Fitting a nanobody to a charged surface on an NAD-binding protein

A surface crowded with lysine, arginine and glutamate poses an awkward chemical problem. Its charges are comfortable in water, and a binder must compensate for any it buries while also accommodating the hydrocarbon and exposed backbone between them. Here that surface spans helices and loops of an NAD-binding protein from Desulfuromonadia, and the binder is a nanobody. All structures and binding outcomes below are computed predictions, not experimental measurements.

The target sequence is: MGEVGAATRMKFVVNLVQSELMVALAEGLVLGEKLGFNAEKILEVLESGGVASPLFNAKGRSIARGDFSRNLALKYVYEGLMQAKEVADKSSLELPAANAVAKVYEKAVKAGRGEEDFSAVIKELG

The starting nanobody is: DVQLQESGGGLVQAGGSLRLSCAASGSINSKYELGWWRQAPGKEREFVARIDSDGKTVLADSVKGRFTISIDSAENTLALQMNRLKPEDTAVYYCFATYIRAYWGQGTQVTVSS

Modelled complex:
Amino acid sequence: MGEVGAATRMKFVVNLVQSELMVALAEGLVLGEKLGFNAEKILEVLESGGVASPLFNAKGRSIARGDFSRNLALKYVYEGLMQAKEVADKSSLELPAANAVAKVYEKAVKAGRGEEDFSAVIKELG
Amino acid sequence: DVQLQESGGGLVQAGGSLRLSCAASGSINSKYELGWWRQAPGKEREFVARIDSDGKTVLADSVKGRFTISIDSAENTLALQMNRLKPEDTAVYYCFATYIRAYWGQGTQVTVSS
Repeated sequence: MGEVGAATRMKFVVNLVQSELMVALAEGLVLGEKLGFNAEKILEVLESGGVASPLFNAKGRSIARGDFSRNLALKYVYEGLMQAKEVADKSSLELPAANAVAKVYEKAVKAGRGEEDFSAVIKELG
Repeated sequence: DVQLQESGGGLVQAGGSLRLSCAASGSINSKYELGWWRQAPGKEREFVARIDSDGKTVLADSVKGRFTISIDSAENTLALQMNRLKPEDTAVYYCFATYIRAYWGQGTQVTVSS
């Protein structure tokens, strides 16, 4: 038996995907706003297509109403992502998207947003 | 659209002081957080200071005790008072406004000579 159980190993996988999905949504919303769309329209289109996600619906609507109250602290999402990257590094597995996304969370933590919901990464994009 | 214009940069001796200002215009309102980032040559942008929409301030550890961020109600401008400046503070300073996404000014150069 390894030192890390299967549930813990799966947590690393889920944390990786969750952290990357949040940044993907955030960048999509910022780009869409620049192109003249409101967040509700963007979310409606995402929800009706092949990229629909409960995360996008919940976090996107919270962002649209300016609600960044803590559901999952940004600092812990960043820490979970870094743990997942460390596990991948030990297995000689490159995770290019995780590397880029980690820098986004890192800047938000350094800006003092660690105690906000992890959706607050959007506040540093632009 | 939000437009930001910085001023007050310049050359100063180590140990000296500077006060930066940022004029905000356009569709900005009280929900926006306002702040400053800086970028030294060859380095990534670094957070300096922020005022939240509730008026609370956040400063980077590297500038605590030396820098003060405030809103000048007489001029309706964001200000950054920089005291006890060090050569390491040399950078382009960017005014920053965010509500859902970030807006940036053009930047103002601060150079601290030894």

Numbering runs sequentially along each chain, without an antibody scheme. Mutations are always in the binder, and each trial is compared with the parent sequence, the best design up to that point.

The first trial assesses Arg50Ala with Tyr103Pro, and the binder is predicted to underperform the starting design. Arg50, in CDR2, hydrogen-bonds to the backbone of target Ala111 and lies against target Arg113, while Tyr103 only grazes the target. Alanine cannot make that side-chain bond, and proline constrains CDR3. The variant has no reliable pose, so either could be responsible.

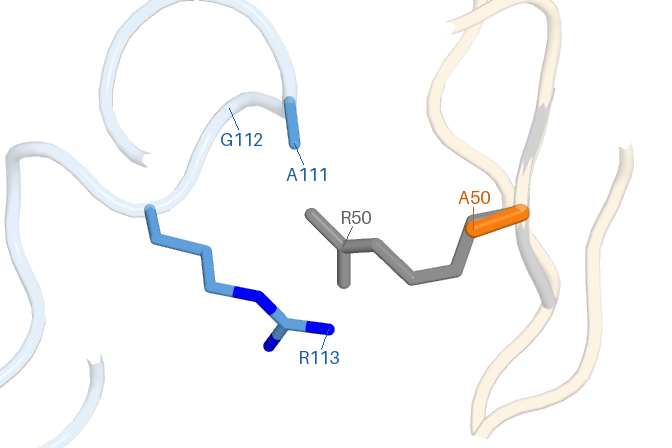
Arg50Ala, overlaid on the earlier pose near target Ala111 and Arg113, with the old side chain gray, the new one orange and target residues blue. Throughout, dashed lines are the polar contacts of just the one model drawn; only those that persist from model to model count as bonds in the text.

I'd call Arg50Thr, Thr98Trp and Tyr99Trp a predicted loss for binding. In the parent's CDR3, Thr98 rests on target Lys123 and bonds to its backbone, and Tyr99 covers target Gly66. Two indoles may crowd this region, but Arg50 is also gone, and no convincing pose emerges.

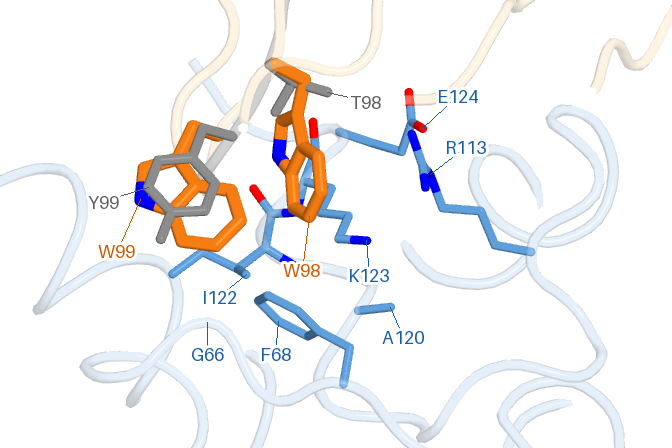
Tyr99Trp and Thr98Trp, overlaid on the earlier pose near target Gly66, Phe68 and Lys123.

The next change is Tyr99Arg with Tyr103Arg, and the computed outcome is a decline. The ring over target Gly66 gives way to a flexible cation, and CDR3 gains positive charge near an already basic surface. That may be the trouble, although the placement is too uncertain to tell.

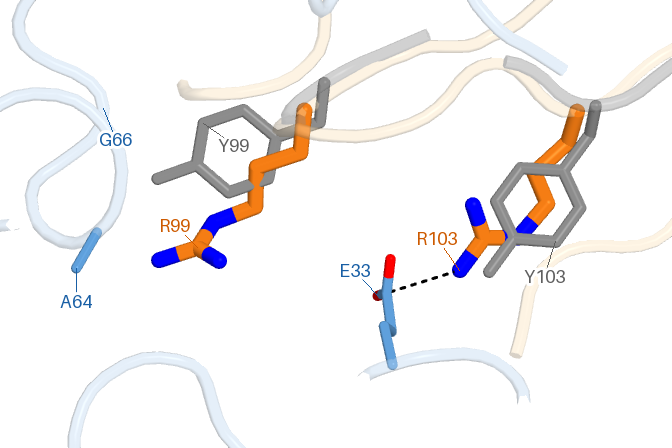
Tyr99Arg and Tyr103Arg with target Glu33, Ala64 and Gly66.

Arg50Tyr with Arg101Tyr is expected to lower affinity. Arg101 lies along target Val30 and Glu33, close to the like charge of target Lys34. Tyrosine would remove that repulsion, but the Arg50 guanidinium goes too, and again no dependable pose is found.

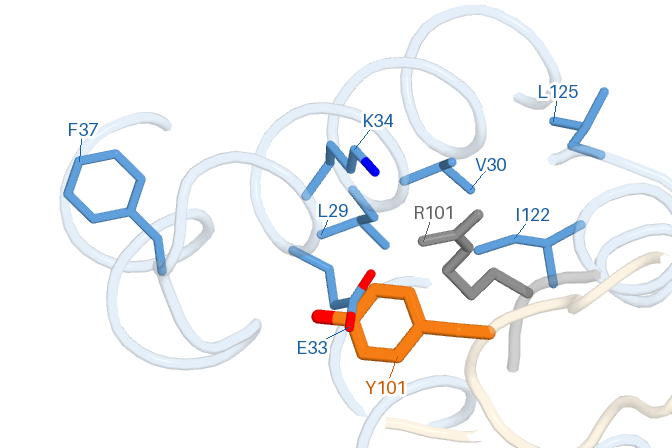
Arg101Tyr, overlaid on the earlier pose near target Val30, Glu33 and Lys34.

With Val58Ala and Thr98His, the modelled complex weakens. Val58, in CDR2, only brushes target Ala111 and Gly112, so I suspect the polar ring fits poorly against target Lys123. With the pose unresolved, that remains a guess.

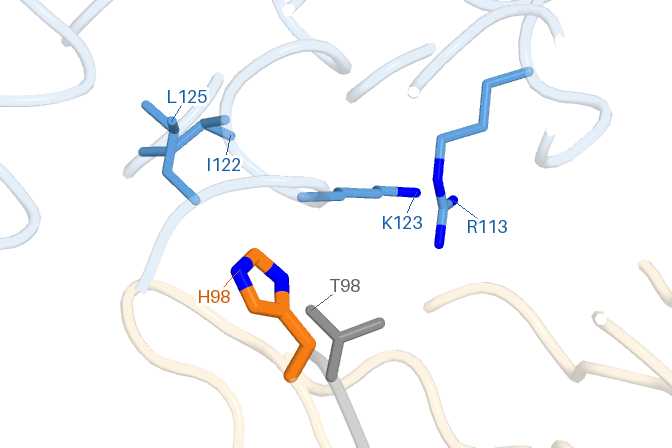
Thr98His with target Arg113, Ile122 and Lys123.

Assessed together, Asp52Leu and Thr98Val give a binder predicted to far outperform the parent sequence. Asp52, in CDR2, had no steady contact, whereas leucine rests on target Glu116, plausibly replacing an unwelcome negative charge with useful packing. Val98 gives up threonine's hydrogen bond but keeps its shape against target Lys123. Elsewhere, binder Lys31 gains a bond to the backbone of target Ala64 and packs along target Arg65 and Gly66, while binder Ala102 loses a backbone bond to target Leu125. Both mutations are carried forward.

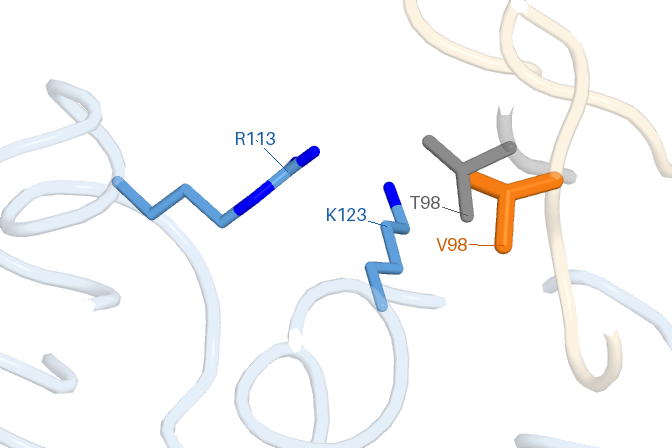
Thr98Val with target Arg113 and Lys123.

I'd call Phe96Tyr, Val98Ile and Ala102Ile neutral for predicted binding. These CDR3 positions keep their partners: 96 grazes target Arg113, 98 lies on target Lys123, and 102 meets target Gly126. The extra bulk seems tolerated but unrewarded, and the parent sequence stays.

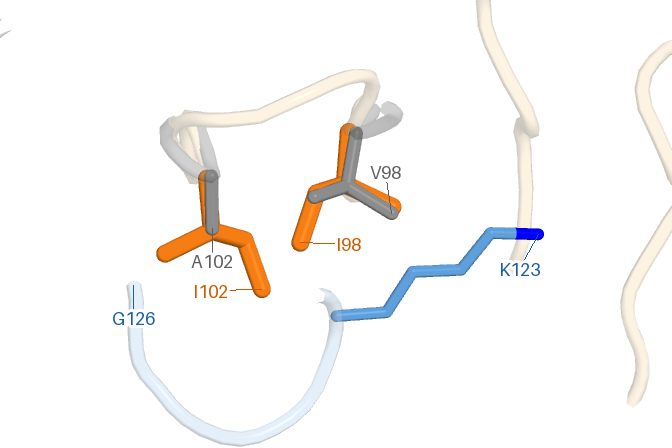
Val98Ile and Ala102Ile with target Lys123 and Gly126.

Next come Lys31His and Ile100Val, and the computed outcome is a steep decline. Ile100, in CDR3, nestles among target Leu29, Val30, Glu33, Ile63 and Ile122, and the shorter valine no longer reaches Ile63. In CDR1, His31 bonds to the backbone of target Arg65 instead of Ala64. An underfilled hydrophobic patch is a plausible cause, though the shifted bond may contribute.

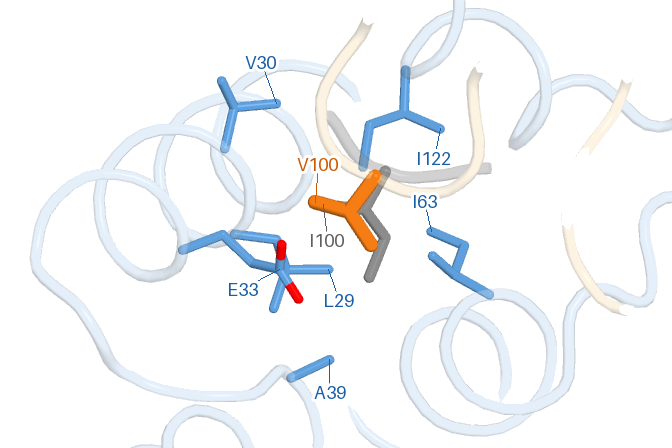
Ile100Val with target Leu29, Val30, Ile63 and Ile122.

Lys31Gly, Glu33Asp and Ile100Leu are expected to lower affinity sharply. Glycine removes the side chain that reached target Ala64, aspartate shortens the binder's acid that pairs with target Arg113 and Lys123, and leucine branches differently in the hydrophobic patch. With no credible pose, I cannot apportion the damage.

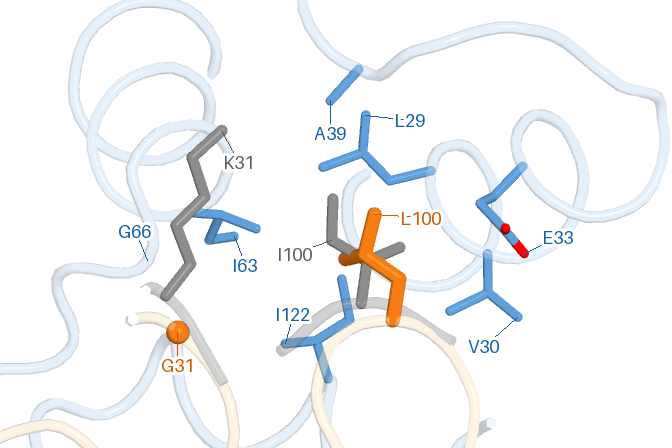
Ile100Leu and Lys31Gly with target Val30, Ile63, Gly66 and Ile122.

Given Arg50Lys, Phe96Leu and Tyr99Leu, the complex is predicted to weaken greatly. Lysine keeps the charge but lacks the flat guanidinium that lay against target Arg113. The leucines replace rings, including that of Tyr99, which in this parent contacts target Ala64 and Phe68. The pose becomes uncertain, so shape may matter more than these conservative-looking swaps suggest.

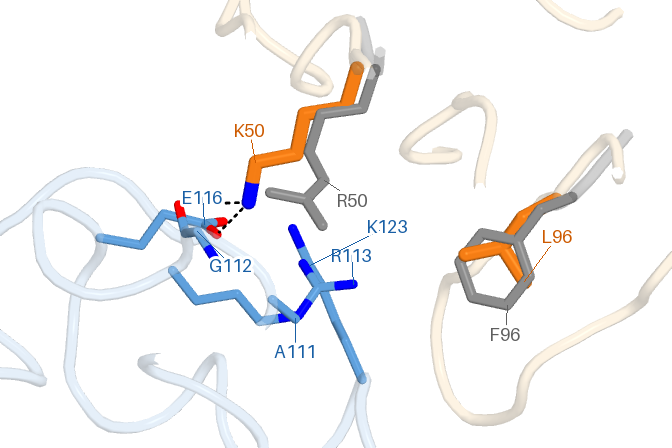
Arg50Lys and Phe96Leu with target Ala111, Arg113 and Lys123.

Another trial assesses Thr57Ile with Phe96Tyr, and the binder is predicted to outperform the parent sequence. Position 57, in CDR2, has no steady target contact before or after, and Tyr96 skims target Arg113 just as phenylalanine did. The contacts do not explain the gain, and Tyr96 appeared earlier in a neutral combination. Both mutations are kept.

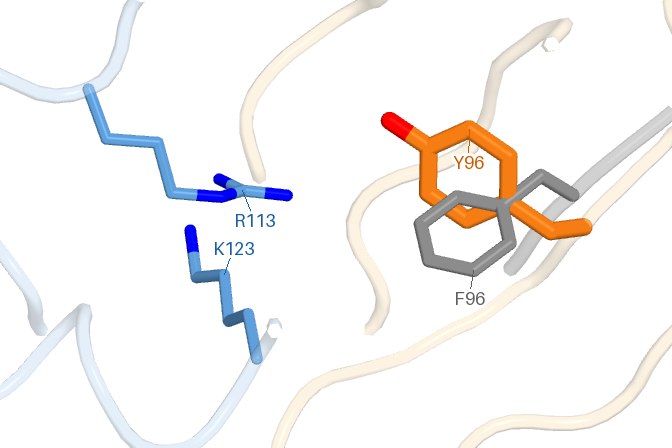
Phe96Tyr with target Arg113 and Lys123.

I'd call Glu33Tyr with Arg50Lys a heavy loss for predicted binding. Tyrosine cannot form the salt bridges that binder Glu33 makes with target Arg113 and Lys123, and Arg50, with its bond to target Ala111, is replaced again. No trustworthy pose survives, perhaps because these neighbouring anchors go together.

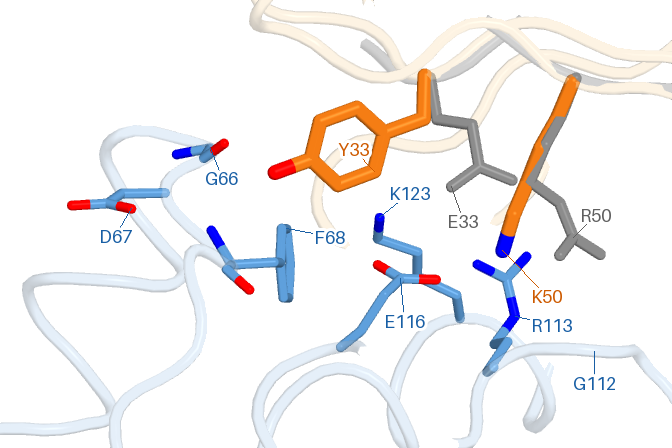
Glu33Tyr and Arg50Lys, overlaid on the earlier pose near target Arg113, Glu116 and Lys123.

The binder next receives Asp54Ser, Arg101Ile and Ala102Arg, and the computed outcome is an improvement. Ile101 keeps the packing on target Glu33 and Lys34 without repelling the lysine. Where Ala102 simply met target Gly126, arginine forms a salt bridge with target Glu124 and bonds to the backbone of target Lys123, despite the nearby target Lys107 and Arg113. Position 54, in CDR2, has no steady contact either way. Moving the charge along CDR3 seems to suit the surface, even though binder Ile100 slips off target Leu29. All three mutations join the parent sequence.

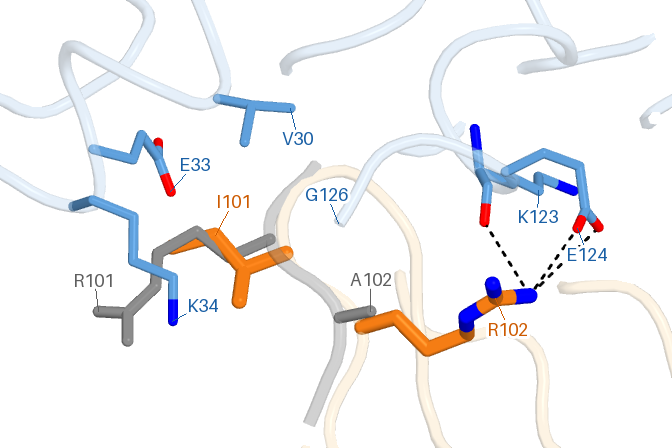
Arg101Ile and Ala102Arg with target Glu33, Lys34, Lys123 and Glu124.

Leu52Phe with Arg102Met is expected to reduce affinity substantially. Phe52 still lies on target Glu116, but methionine forfeits both the salt bridge and the backbone bond, only skimming target Lys123 and Gly126. Binder Arg50 and Tyr99 also lose packing on target Arg113 and Gly66, respectively, so the cost may extend beyond position 102.

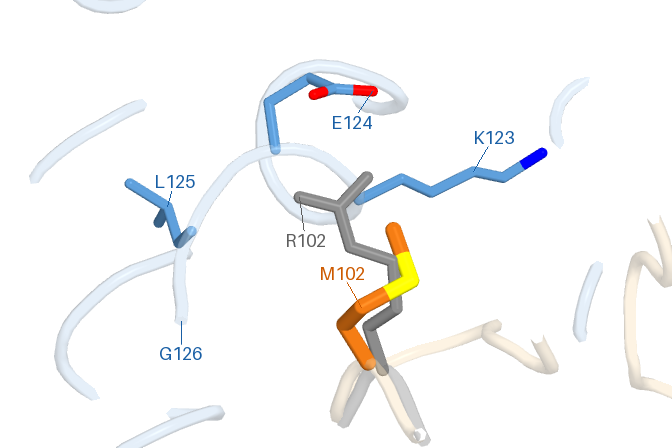
Arg102Met with target Lys123, Glu124 and Gly126.

With Val98Gly and Arg102Thr, the modelled complex weakens. Glycine loses steady contact with target Lys123, and threonine cannot bridge to target Glu124. New packing elsewhere, including binder Ile101 on target Val30, apparently falls short of compensating.

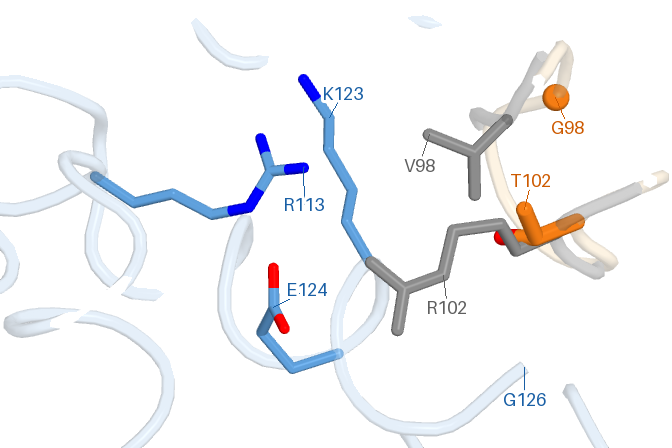
Arg102Thr and Val98Gly with target Lys123, Glu124 and Gly126.

Assessed as a pair, Glu33Asp and Ile100Arg are predicted to fall far short of the parent sequence. Binder Asp33 retains the salt bridges to target Arg113 and Lys123. Arg100 gains a salt bridge to the target's own Glu33 and a bond to the backbone of target Ala64, but leaves target Val30 and Ile122. I infer that the new polar contacts are a poor trade for that hydrophobic fit.

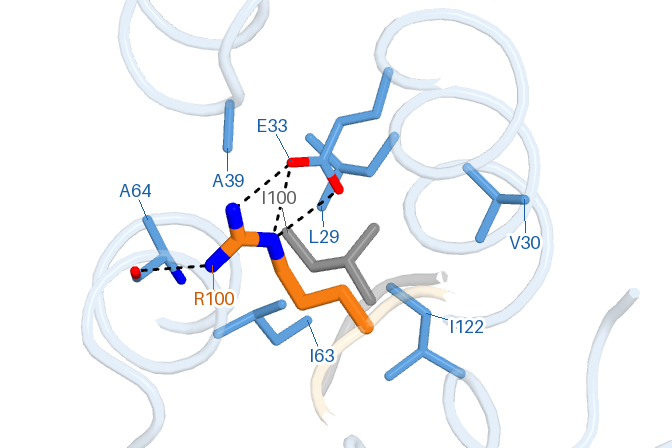
Ile100Arg with target Val30, Glu33, Ile63 and Ile122.

I'd call Ser53Tyr with Val98Glu a large predicted setback. In CDR2, Tyr53 packs on target Gly66 and Asp67 but loses serine's bond to the Gly66 backbone. Glu98 stays on target Lys123 and gains a salt bridge to target Arg113. The lost bond may be costly, as may placing another carboxylate by the basic pair that binder Glu33 already serves.

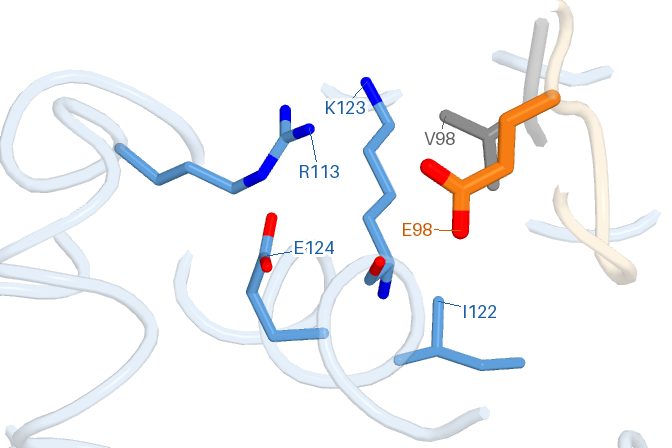
Val98Glu with target Arg113, Lys123 and Glu124.

The reversions Leu52Asp and Tyr96Phe follow, and the computed outcome is a sharp decline. Asp52 swaps packing on target Glu116 for like-charge proximity, and Phe96 loses the light touch on target Arg113. Binder Arg50 gains a salt bridge to target Glu116, without rescuing the design. Repulsion at 52 would fit the earlier gain with Asp52Leu, though neither trial isolates it.

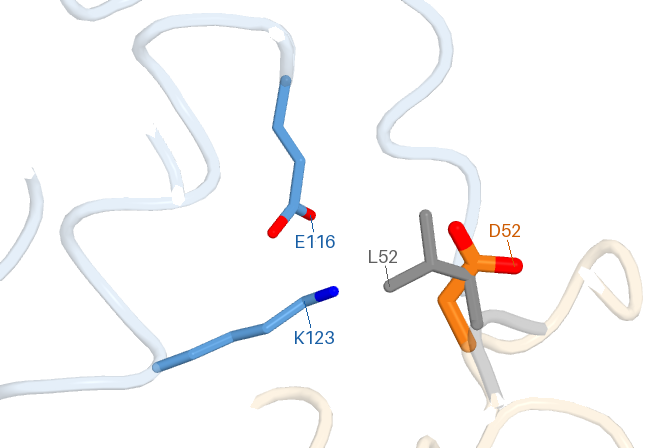
Leu52Asp with target Glu116 and Lys123.

The best design carries Asp52Leu, Asp54Ser, Thr57Ile, Phe96Tyr, Thr98Val, Arg101Ile and Ala102Arg. It is predicted to bind far better than the start, with a confidently modelled interface.

Its sequence is: DVQLQESGGGLVQAGGSLRLSCAASGSINSKYELGWWRQAPGKEREFVARILSSGKIVLADSVKGRFTISIDSAENTLALQMNRLKPEDTAVYYCYAVYIIRYWGQGTQVTVSS

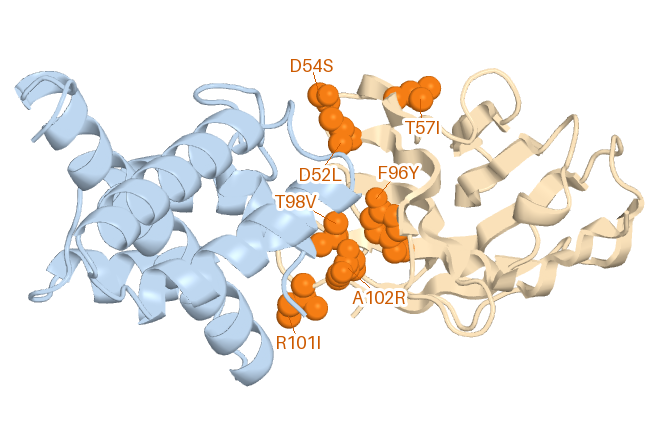
The whole final complex, with the target pale blue, the binder pale orange and side chains that differ from the start as orange spheres.

Since mutations always came in groups, individual preferences remain inferences. The predictions favor a hydrophobic core in the binder's CDR3: Ile100 among target Val30, Ile63 and Ile122, valine or isoleucine at 98 on target Lys123, Tyr99 over target Gly66 and Phe68, and uncharged Ile101 beside target Lys34. In CDR2 they favor leucine at 52 against target Glu116, while framework Trp37 and Phe47 rest on target Ala111.

Around this packing, they favor precisely placed polar groups. Binder Glu33 pairs with target Arg113 and Lys123, and binder Arg102 with target Glu124. Binder Lys31, Arg50 and Ser53 bond to the target backbone at Ala64, Ala111 and Gly66, respectively. The predictions argue against an acid at 52, a large ring or an acid at 98, and replacing Arg50 or Ile100 even with close relatives. On this charged surface, an added salt bridge is no guarantee of better predicted binding, especially when it displaces a well-fitted hydrophobic side chain.